Q: The target is a helix-turn-helix transcriptional regulator from Bacillaceae, and the binder is a minibinder of 78 residues.
Target sequence: MEIKKKLSEWKKGNPIKKFRKDKGLSQPDVASLLGVSTYTVQRWEDGSVNPSGDNGNKLNELIVGFDDEWKDWKKKRPTV
Starting binder sequence: SPEEAEVRYLRVAVRGLAQLVLRTARRATAPQLEDMISHVRRIRSELRASGALSREDARKTRAILTILEEHLAERRAQ

Modelled complex:
């Protein structure tokens, strides 16, 4: 119960989520722009999959400082 | 048909503009951004007028325009 609340708060800081909400874009909008599935964007935003390869490069072009922000965000993931 | 070929061409053009935006919009000048916005709007209008604007095309062009308009606003504020 408490870890679920901590994880929920942590996910609010996800760099992709912050970027798209700042621009008023939905997960499907971001997926369409990047040429990936909405499922993929959902997995990035919940932290279960890291963007890599070409997608990581695209995100780094789209979001200023993305690689560093992602690394910093992942380090803060709550643990039991 | 010639109309079907035009629709296919316009969809390829949308995909190309998405890639261009991803690579260049942060560094583009205001005139370059204005030109890109004009092209995206024209392509969307042509697809819509032919009854060929799919949900995916509408979503993609909306996302492209959102990004471009934000960058243009930033350039004009400098």
């Amino acid at each position: 119960m408490e870890i679920k609340k901590k994880l929920s708060e942590w996910k609010k800081g996800n760099p992709i989520k912050k970027f798209r909400k700042d621009k008023g874009l939905s997960q499907p909008d971001v997926a369409s722009l990047l040429g990936v599935s909405t499922y993929t964007v959902q997995r990035w935003e919940d932290g279960s999959v890291n963007p890599s390869g070409d997608n990581g490069n695209k995100l780094n072009e789209l979001i200023v400082g993305f690689d560093d922000e992602w690394k910093d965000w992942k380090k803060k993931r709550p643990t039991v | 048909s010639p109309e079907e070929a035009e629709v296919r061409y316009l969809r390829v053009a949308v995909r190309g503009l998405a890639q261009l935006v991803l690579r260049t919009a942060r560094r583009a000048t205001a005139p370059q951004l204005e030109d890109m916005i004009s092209h995206v709007r024209r392509i969307r209008s042509e697809l819509r007028a032919s009854g060929a604007l799919s949900r995916e095309d509408a979503r993609k062009t909306r996302a492209i325009l959102t990004i471009l308009e934000e960058h243009l606003a930033e350039r004009r504020a400098q």
Both the structures and the binding outcomes discussed here are computed, by scoring interfaces that a model generated; none of them was measured. Take Q19A first, in helix 1 of the binder. After this mutation, how well does the binder bind?

A: Probably about as well as before. Q19 only grazes the target's K58, and A19 has no lasting contact with the target at all. Trimming a long polar side chain to a methyl group seems to cost little here because the original was doing little. The starting design stays the best design so far.

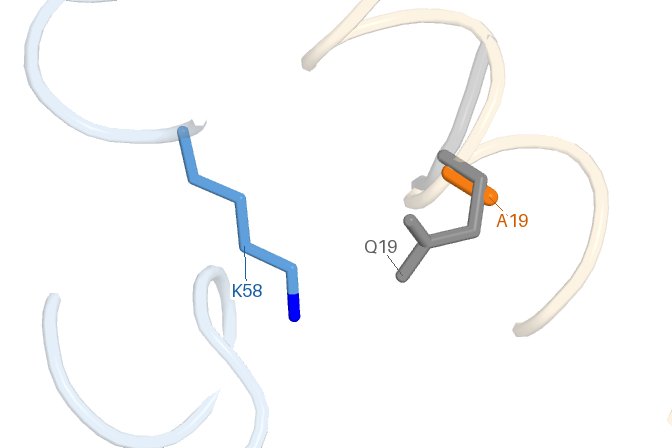
Q19A, with the old side chain in gray, the new one in orange and the target's K58 in blue. Dashes in these pictures mark polar contacts in a single prediction; only those that persist from model to model count as bonds in the text.

Q: Now a double mutation, A18M in helix 1 together with I64L in helix 3. Does this candidate show enhanced affinity over the best design so far?

A: No, the prediction is sharply diminished affinity. In the starting design, A18 and I64 both lightly touch the target's L33. With M18 and L64, the model no longer settles on a binding pose it trusts, so there are no new contacts to compare. The bulkier M18 may be too large for its place beside L33, but the two changes came together and neither can be blamed alone. The starting design is kept.

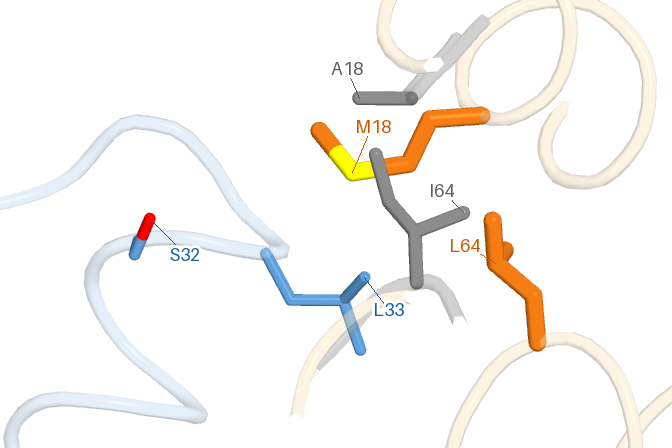
A18M and I64L, drawn with the target's S32 and L33.

Q: Next is R62E, in helix 3. If it went into the binder, would the complex with the target be more or less stable?

A: Much less stable, according to the prediction. R62 forms a salt bridge with the target's D29. E62 reverses the charge, so an attraction between opposite charges likely becomes a repulsion between two acids. The modelled complex loses its reliable pose, which fits that reading. R62 stays.

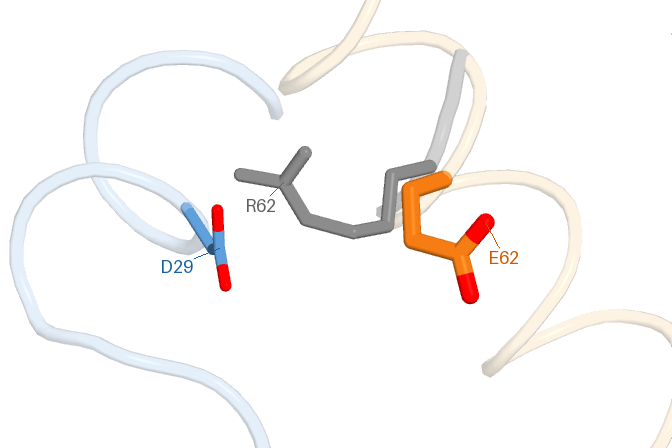
R62E, drawn with the target's D29.

Q: T66S is a much smaller change, also in helix 3. Is this candidate worth pursuing for binding?

A: No, it is predicted to bind worse, though not drastically so. T66 rests against the target's K23 and L25. Serine keeps the hydroxyl but lacks threonine's methyl group, so the likely loss is a little nonpolar contact. That remains an inference, since the variant has no dependable pose from which to read its contacts. T66 stays.

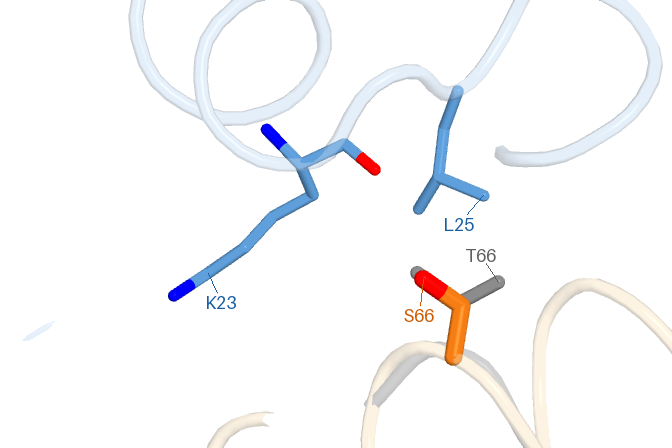
T66S, laid onto the earlier design's pose, with the target's K23 and L25.

Q: Then L22V, in helix 1. After this mutation, how well does the binder bind?

A: Probably better than before. L22 sits against the target's L33, L34, K58 and L62. V22 keeps the first three and gives up L62, while I67 of the binder gains contact with the target's K23. Valine is smaller but still nonpolar, so it can go on serving the two leucines. Why it should do better than leucine is not clear from the contacts. L22V is carried forward, and the design with V22 becomes the best design so far.

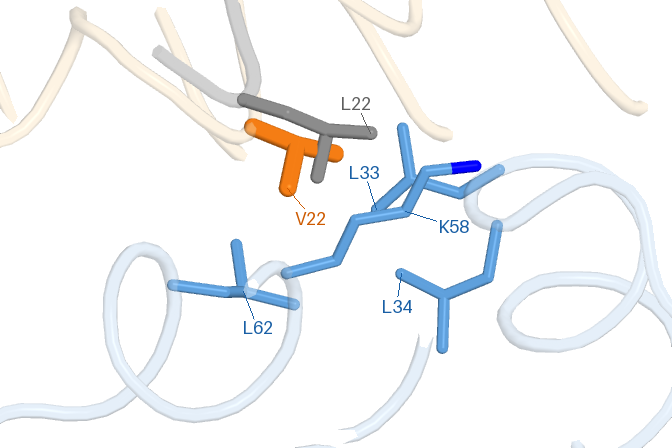
L22V, drawn with the target's L33, L34, K58 and L62.

Q: With V22 in place, consider R23E, the neighboring position in helix 1. Does this candidate show enhanced affinity over the best design so far?

A: No, its predicted affinity is comparable. R23 makes a salt bridge with the target's D54. E23 cannot do that and merely brushes the target's E61, another acid. Meanwhile the binder's R26 picks up a salt bridge with E61, which may offset the loss. The mutation is not carried forward, so R23 remains.

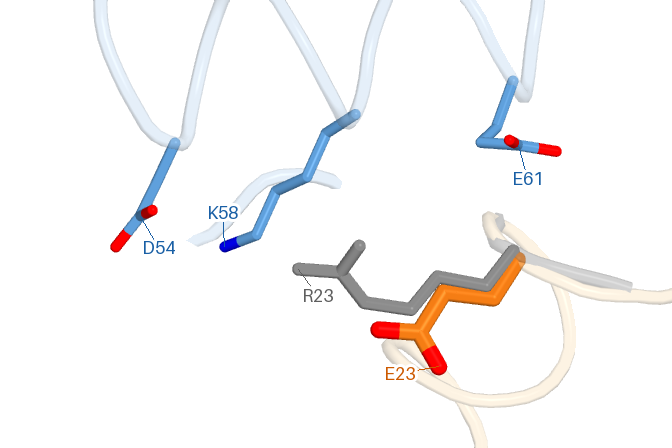
R23E, drawn with the target's D54, K58 and E61.

Q: Now V22P in helix 1 and E70A in helix 3, made together. Would the complex with the target be more or less stable?

A: Less stable, by prediction. P22 still meets the target's L33 and reaches L62, but it loses L34 and K58. E70 has a salt bridge with the target's K23, although it also lies near the acidic D22; A70 keeps contact with K23 but has no charge to pair with it. I67 loses its contact with K23 too. Proline often disturbs a helix, and alanine removes a charge pair, so either change could be responsible. V22 and E70 stay.

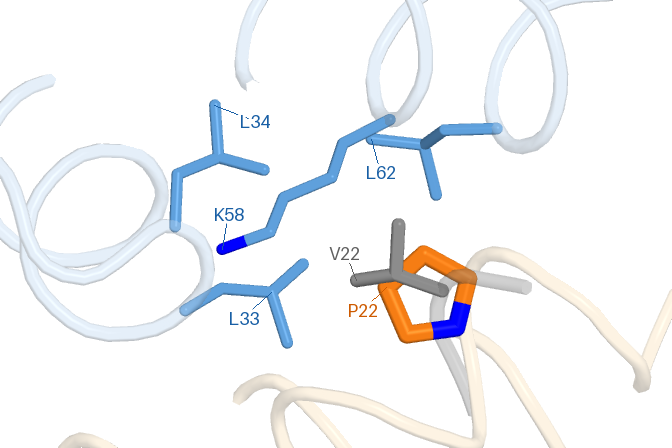
V22P, drawn with the target's L33, L34, K58 and L62.

Q: A18L returns to position 18, this time with nothing else changed. Is this candidate worth pursuing for binding?

A: No, it is predicted to bind far worse. A18 is a small side chain just touching the target's L33, and with L18 the model finds no pose it can stand behind. Leucine is nonpolar like its neighbor, so polarity is unlikely to be the trouble; size is the more natural suspect. Here the change stands alone, so the predicted loss belongs to position 18 itself. A18 stays.

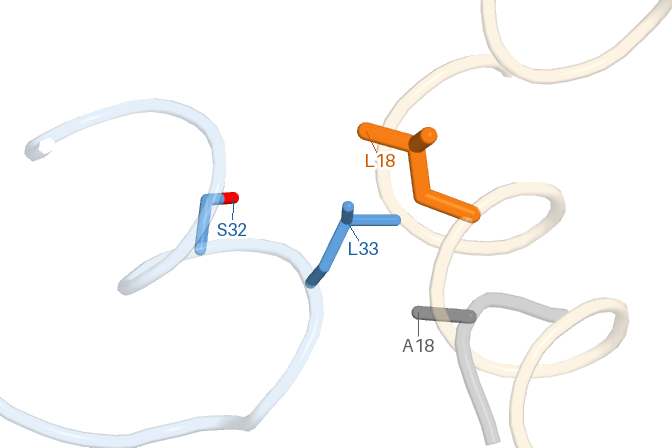
A18L, drawn with the target's S32 and L33.

Q: R26K, in helix 1, swaps one positive side chain for another. After this mutation, how well does the binder bind?

A: Probably less well than before. The side chain of R26 hydrogen-bonds to the backbone of the target's E61 and rests on V64. K26 keeps that hydrogen bond and adds a salt bridge with E61, but contact with V64 disappears, as does the one between I67 and the target's K23. Lysine lacks arginine's broad, flat end group, which may be why it covers V64 less well. Keeping the charge is evidently not enough in this prediction, and R26 stays.

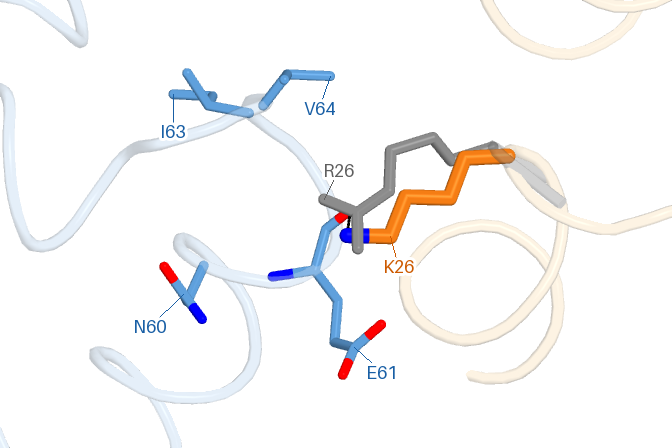
R26K, drawn with the target's N60, E61, I63 and V64.

Q: Next come A18N in helix 1 and E70R in helix 3, together. Does this candidate show enhanced affinity over the best design so far?

A: No, the prediction is severely diminished affinity. A18 lightly touches the target's L33, and E70 pairs with K23. N18 is larger and more polar than alanine, while R70 sets a positive charge against the positive K23. Both look unfavorable, and the model gives no trustworthy pose, but the pair cannot be separated. A18 and E70 stay.

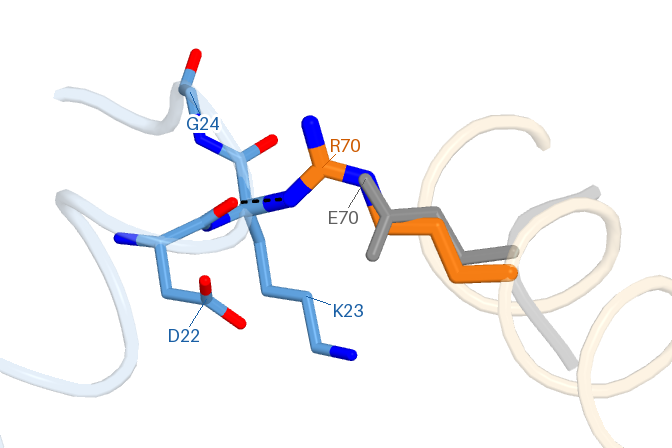
E70R, drawn with the target's D22, K23 and G24.

Q: V22E puts an acid at position 22 in helix 1. Would the complex with the target be more or less stable?

A: Much less stable, as predicted. V22 lies against the target's L33, L34 and K58. E22 might in principle pair with K58, but it also brings a charge up to two leucines, and burying a charge among nonpolar side chains is usually costly. No convincing pose survives to show where E22 would go. V22 stays.

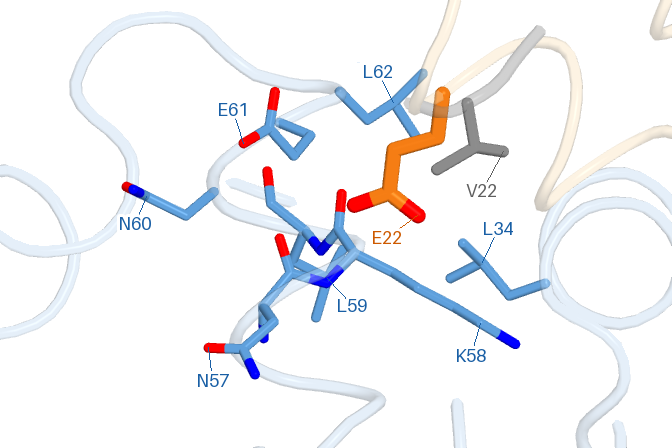
V22E, laid onto the earlier design's pose, with the target's L34, N57, K58, L59, N60, E61 and L62.

Q: K60R, in helix 3, is another exchange between positive side chains. Is this candidate worth pursuing for binding?

A: Yes, it is predicted to bind better. K60 rests against the target's S32. R60 does the same and adds a hydrogen bond from its side chain to the backbone of S32, which suits arginine's several polar hydrogens. Nearby contacts shift as well: E56 now meets S32 and A63 meets L25 and L33, while R59 leaves S32 and I67 leaves F19 and K23. K60R is carried forward, making the design with V22 and R60 the best design so far.

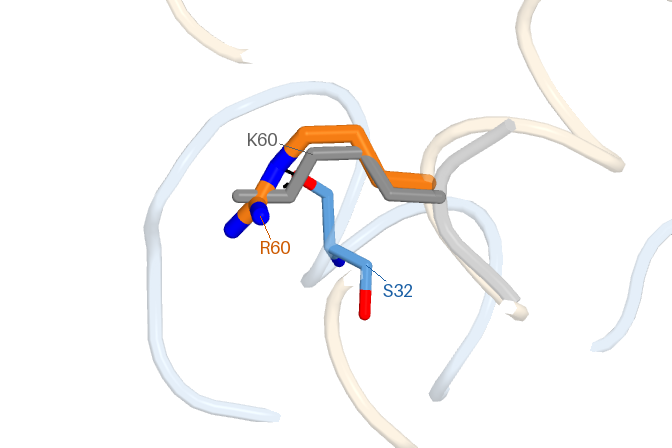
K60R, drawn with the target's S32.

Q: On that design, take R23N in helix 1. After this mutation, how well does the binder bind?

A: Probably less well than before. The salt bridge between R23 and the target's D54 is gone, and N23 just skims E61. Losing the bridge is a tempting explanation, but R23E lost it too and was predicted to hold level. The contacts therefore don't settle why asparagine fares worse. R23 stays.

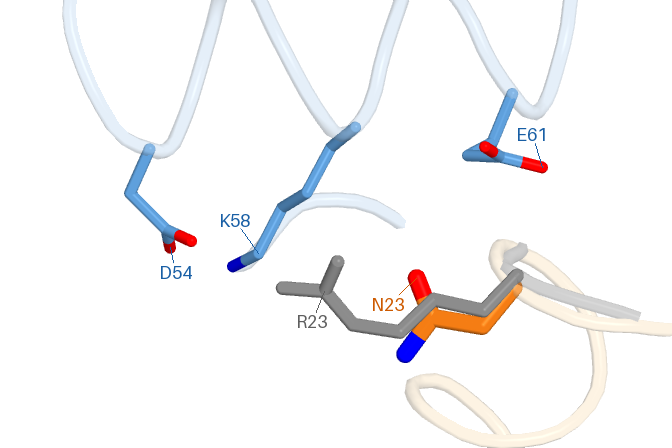
R23N, drawn with the target's D54, K58 and E61.

Q: Now R26K and R27G, both in helix 1. Does this candidate show enhanced affinity over the best design so far?

A: No, affinity is predicted to be greatly diminished. K26 keeps its hydrogen bond to the backbone of the target's E61 but loses V64. R27 has a salt bridge with E61, and G27 has no side chain to replace it. Elsewhere, V22 trades L34 for L62, and A63 loses L33. R26K alone was already predicted to be worse, on an earlier design; losing R27's charge may deepen the harm, though R27G was never tried alone. Both arginines stay.

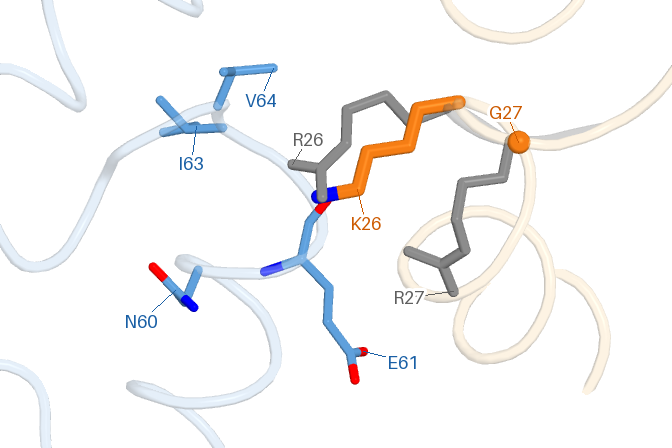
R26K and R27G, drawn with the target's N60, E61, I63 and V64.

Q: R59H and E70D are both in helix 3. With the two together, would the complex with the target be more or less stable?

A: Much more stable, by prediction. R59 rests on the target's P28; H59 does so too, and also contacts and hydrogen-bonds to D29. D70 keeps the salt bridge with K23, and the close approach to acidic D22 seen with E70 is no longer present. E56 now hydrogen-bonds to S32 through its backbone instead of its side chain, and A63 loses L25. The new bond to D29 and the eased repulsion at D22 are both plausible sources of the gain, but the credit can't be divided. Both mutations are carried forward, joining V22 and R60 in the best design so far.

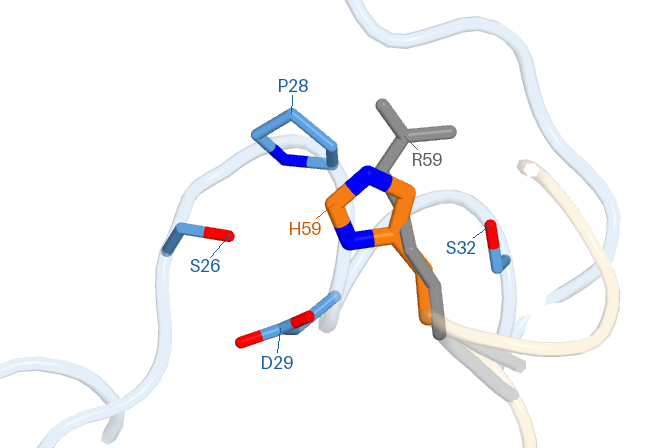
R59H, drawn with the target's S26, P28, D29 and S32.

Q: A30I moves to helix 2. Is this candidate worth pursuing for binding?

A: Not for binding; it is predicted to be unchanged. Neither A30 nor I30 has a lasting contact with the target. Extra nonpolar bulk can hardly help an interface it doesn't reach. A30 stays.

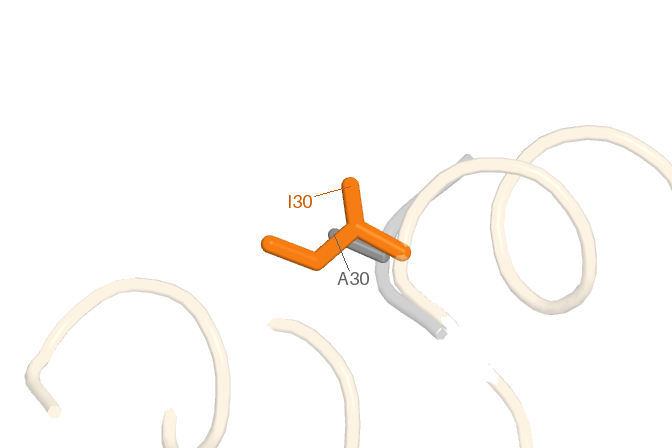
A30I, with no target residue close enough to be drawn.

Q: What about R23A with T24G, in helix 1? After these mutations, how well does the binder bind?

A: Probably about as well as before. In the current design R23 only skims the target's E61, and A23 does likewise. T24 has no steady contact, and neither does G24. With so little at stake on the target's surface, a level result is unsurprising, although it covers the pair and not each change separately. R23 and T24 stay.

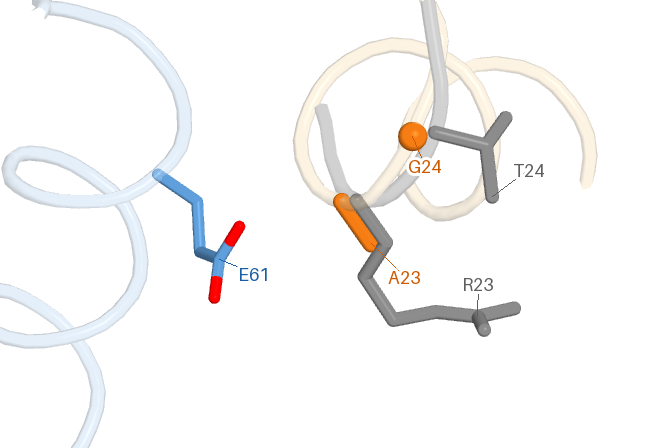
R23A and T24G, drawn with the target's E61.

Q: And R48A, in helix 2: does this candidate show enhanced affinity over the best design so far?

A: No, its predicted affinity is comparable. R48 has no steady contact with the target, and A48 has none either. Removing a charge that isn't paired with the target appears to leave the interface alone. R48 stays.

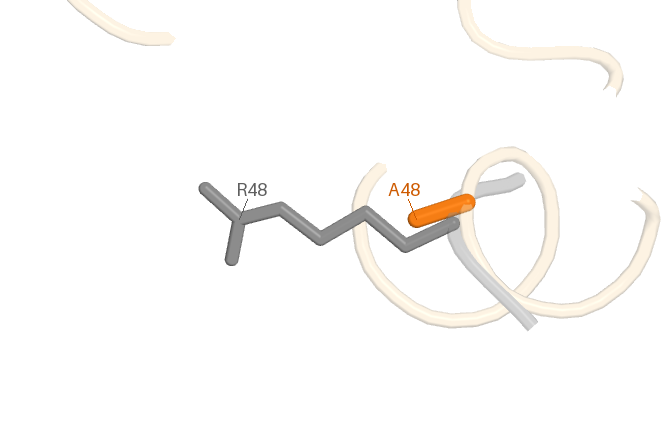
R48A, with no target residue close enough to be drawn.

Q: Which design is the best overall?

A: The one carrying L22V, K60R, R59H and E70D, which is predicted to bind far better than the starting design.
Final binder sequence: SPEEAEVRYLRVAVRGLAQLVVRTARRATAPQLEDMISHVRRIRSELRASGALSREDAHRTRAILTILEDHLAERRAQ

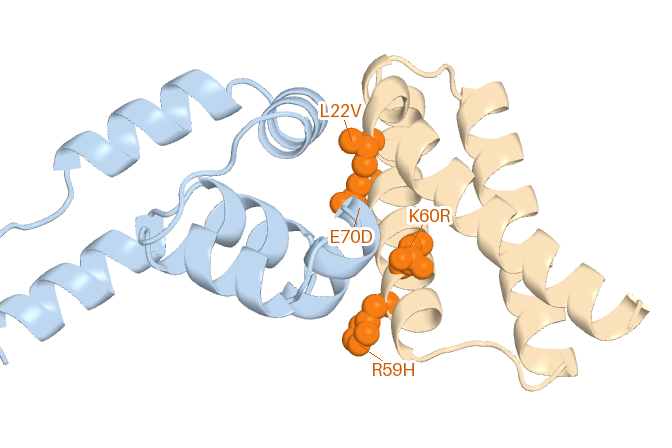
The whole final complex, with the target in pale blue, the binder in pale orange and the side chains that differ from the start as orange spheres.

Q: So what does this target want from a binder?

A: The predictions favor two binder helices, 1 and 3, with side chains matched to each patch of the target. Against L33 and L34, position 22 needs a modest nonpolar side chain: valine is favored over leucine, and glutamate is strongly disfavored. Proline there also did poorly, though alongside E70A. Position 18 should stay small, since every larger replacement was predicted to be far worse, including leucine on its own.

Near E61 and V64, position 26 favors arginine over lysine. Keeping R27 looks prudent, but its loss was tested only with R26K. On helix 3, R62 answers D29 and should not become acidic, T66 is favored over serine, and R60 is favored over lysine beside S32. Histidine at 59 and aspartate at 70 are favored as a pair, facing D29 and K23; their separate shares are unknown. An acid at 70 makes sense opposite K23, although both replacements that removed it came with other mutations.

Positions 19, 30 and 48 seem tolerant of the changes tried. Position 23 is less predictable, because asparagine was predicted to hurt where glutamate did not. What to avoid is bulk at 18, a charge among the leucines, and like charges facing each other.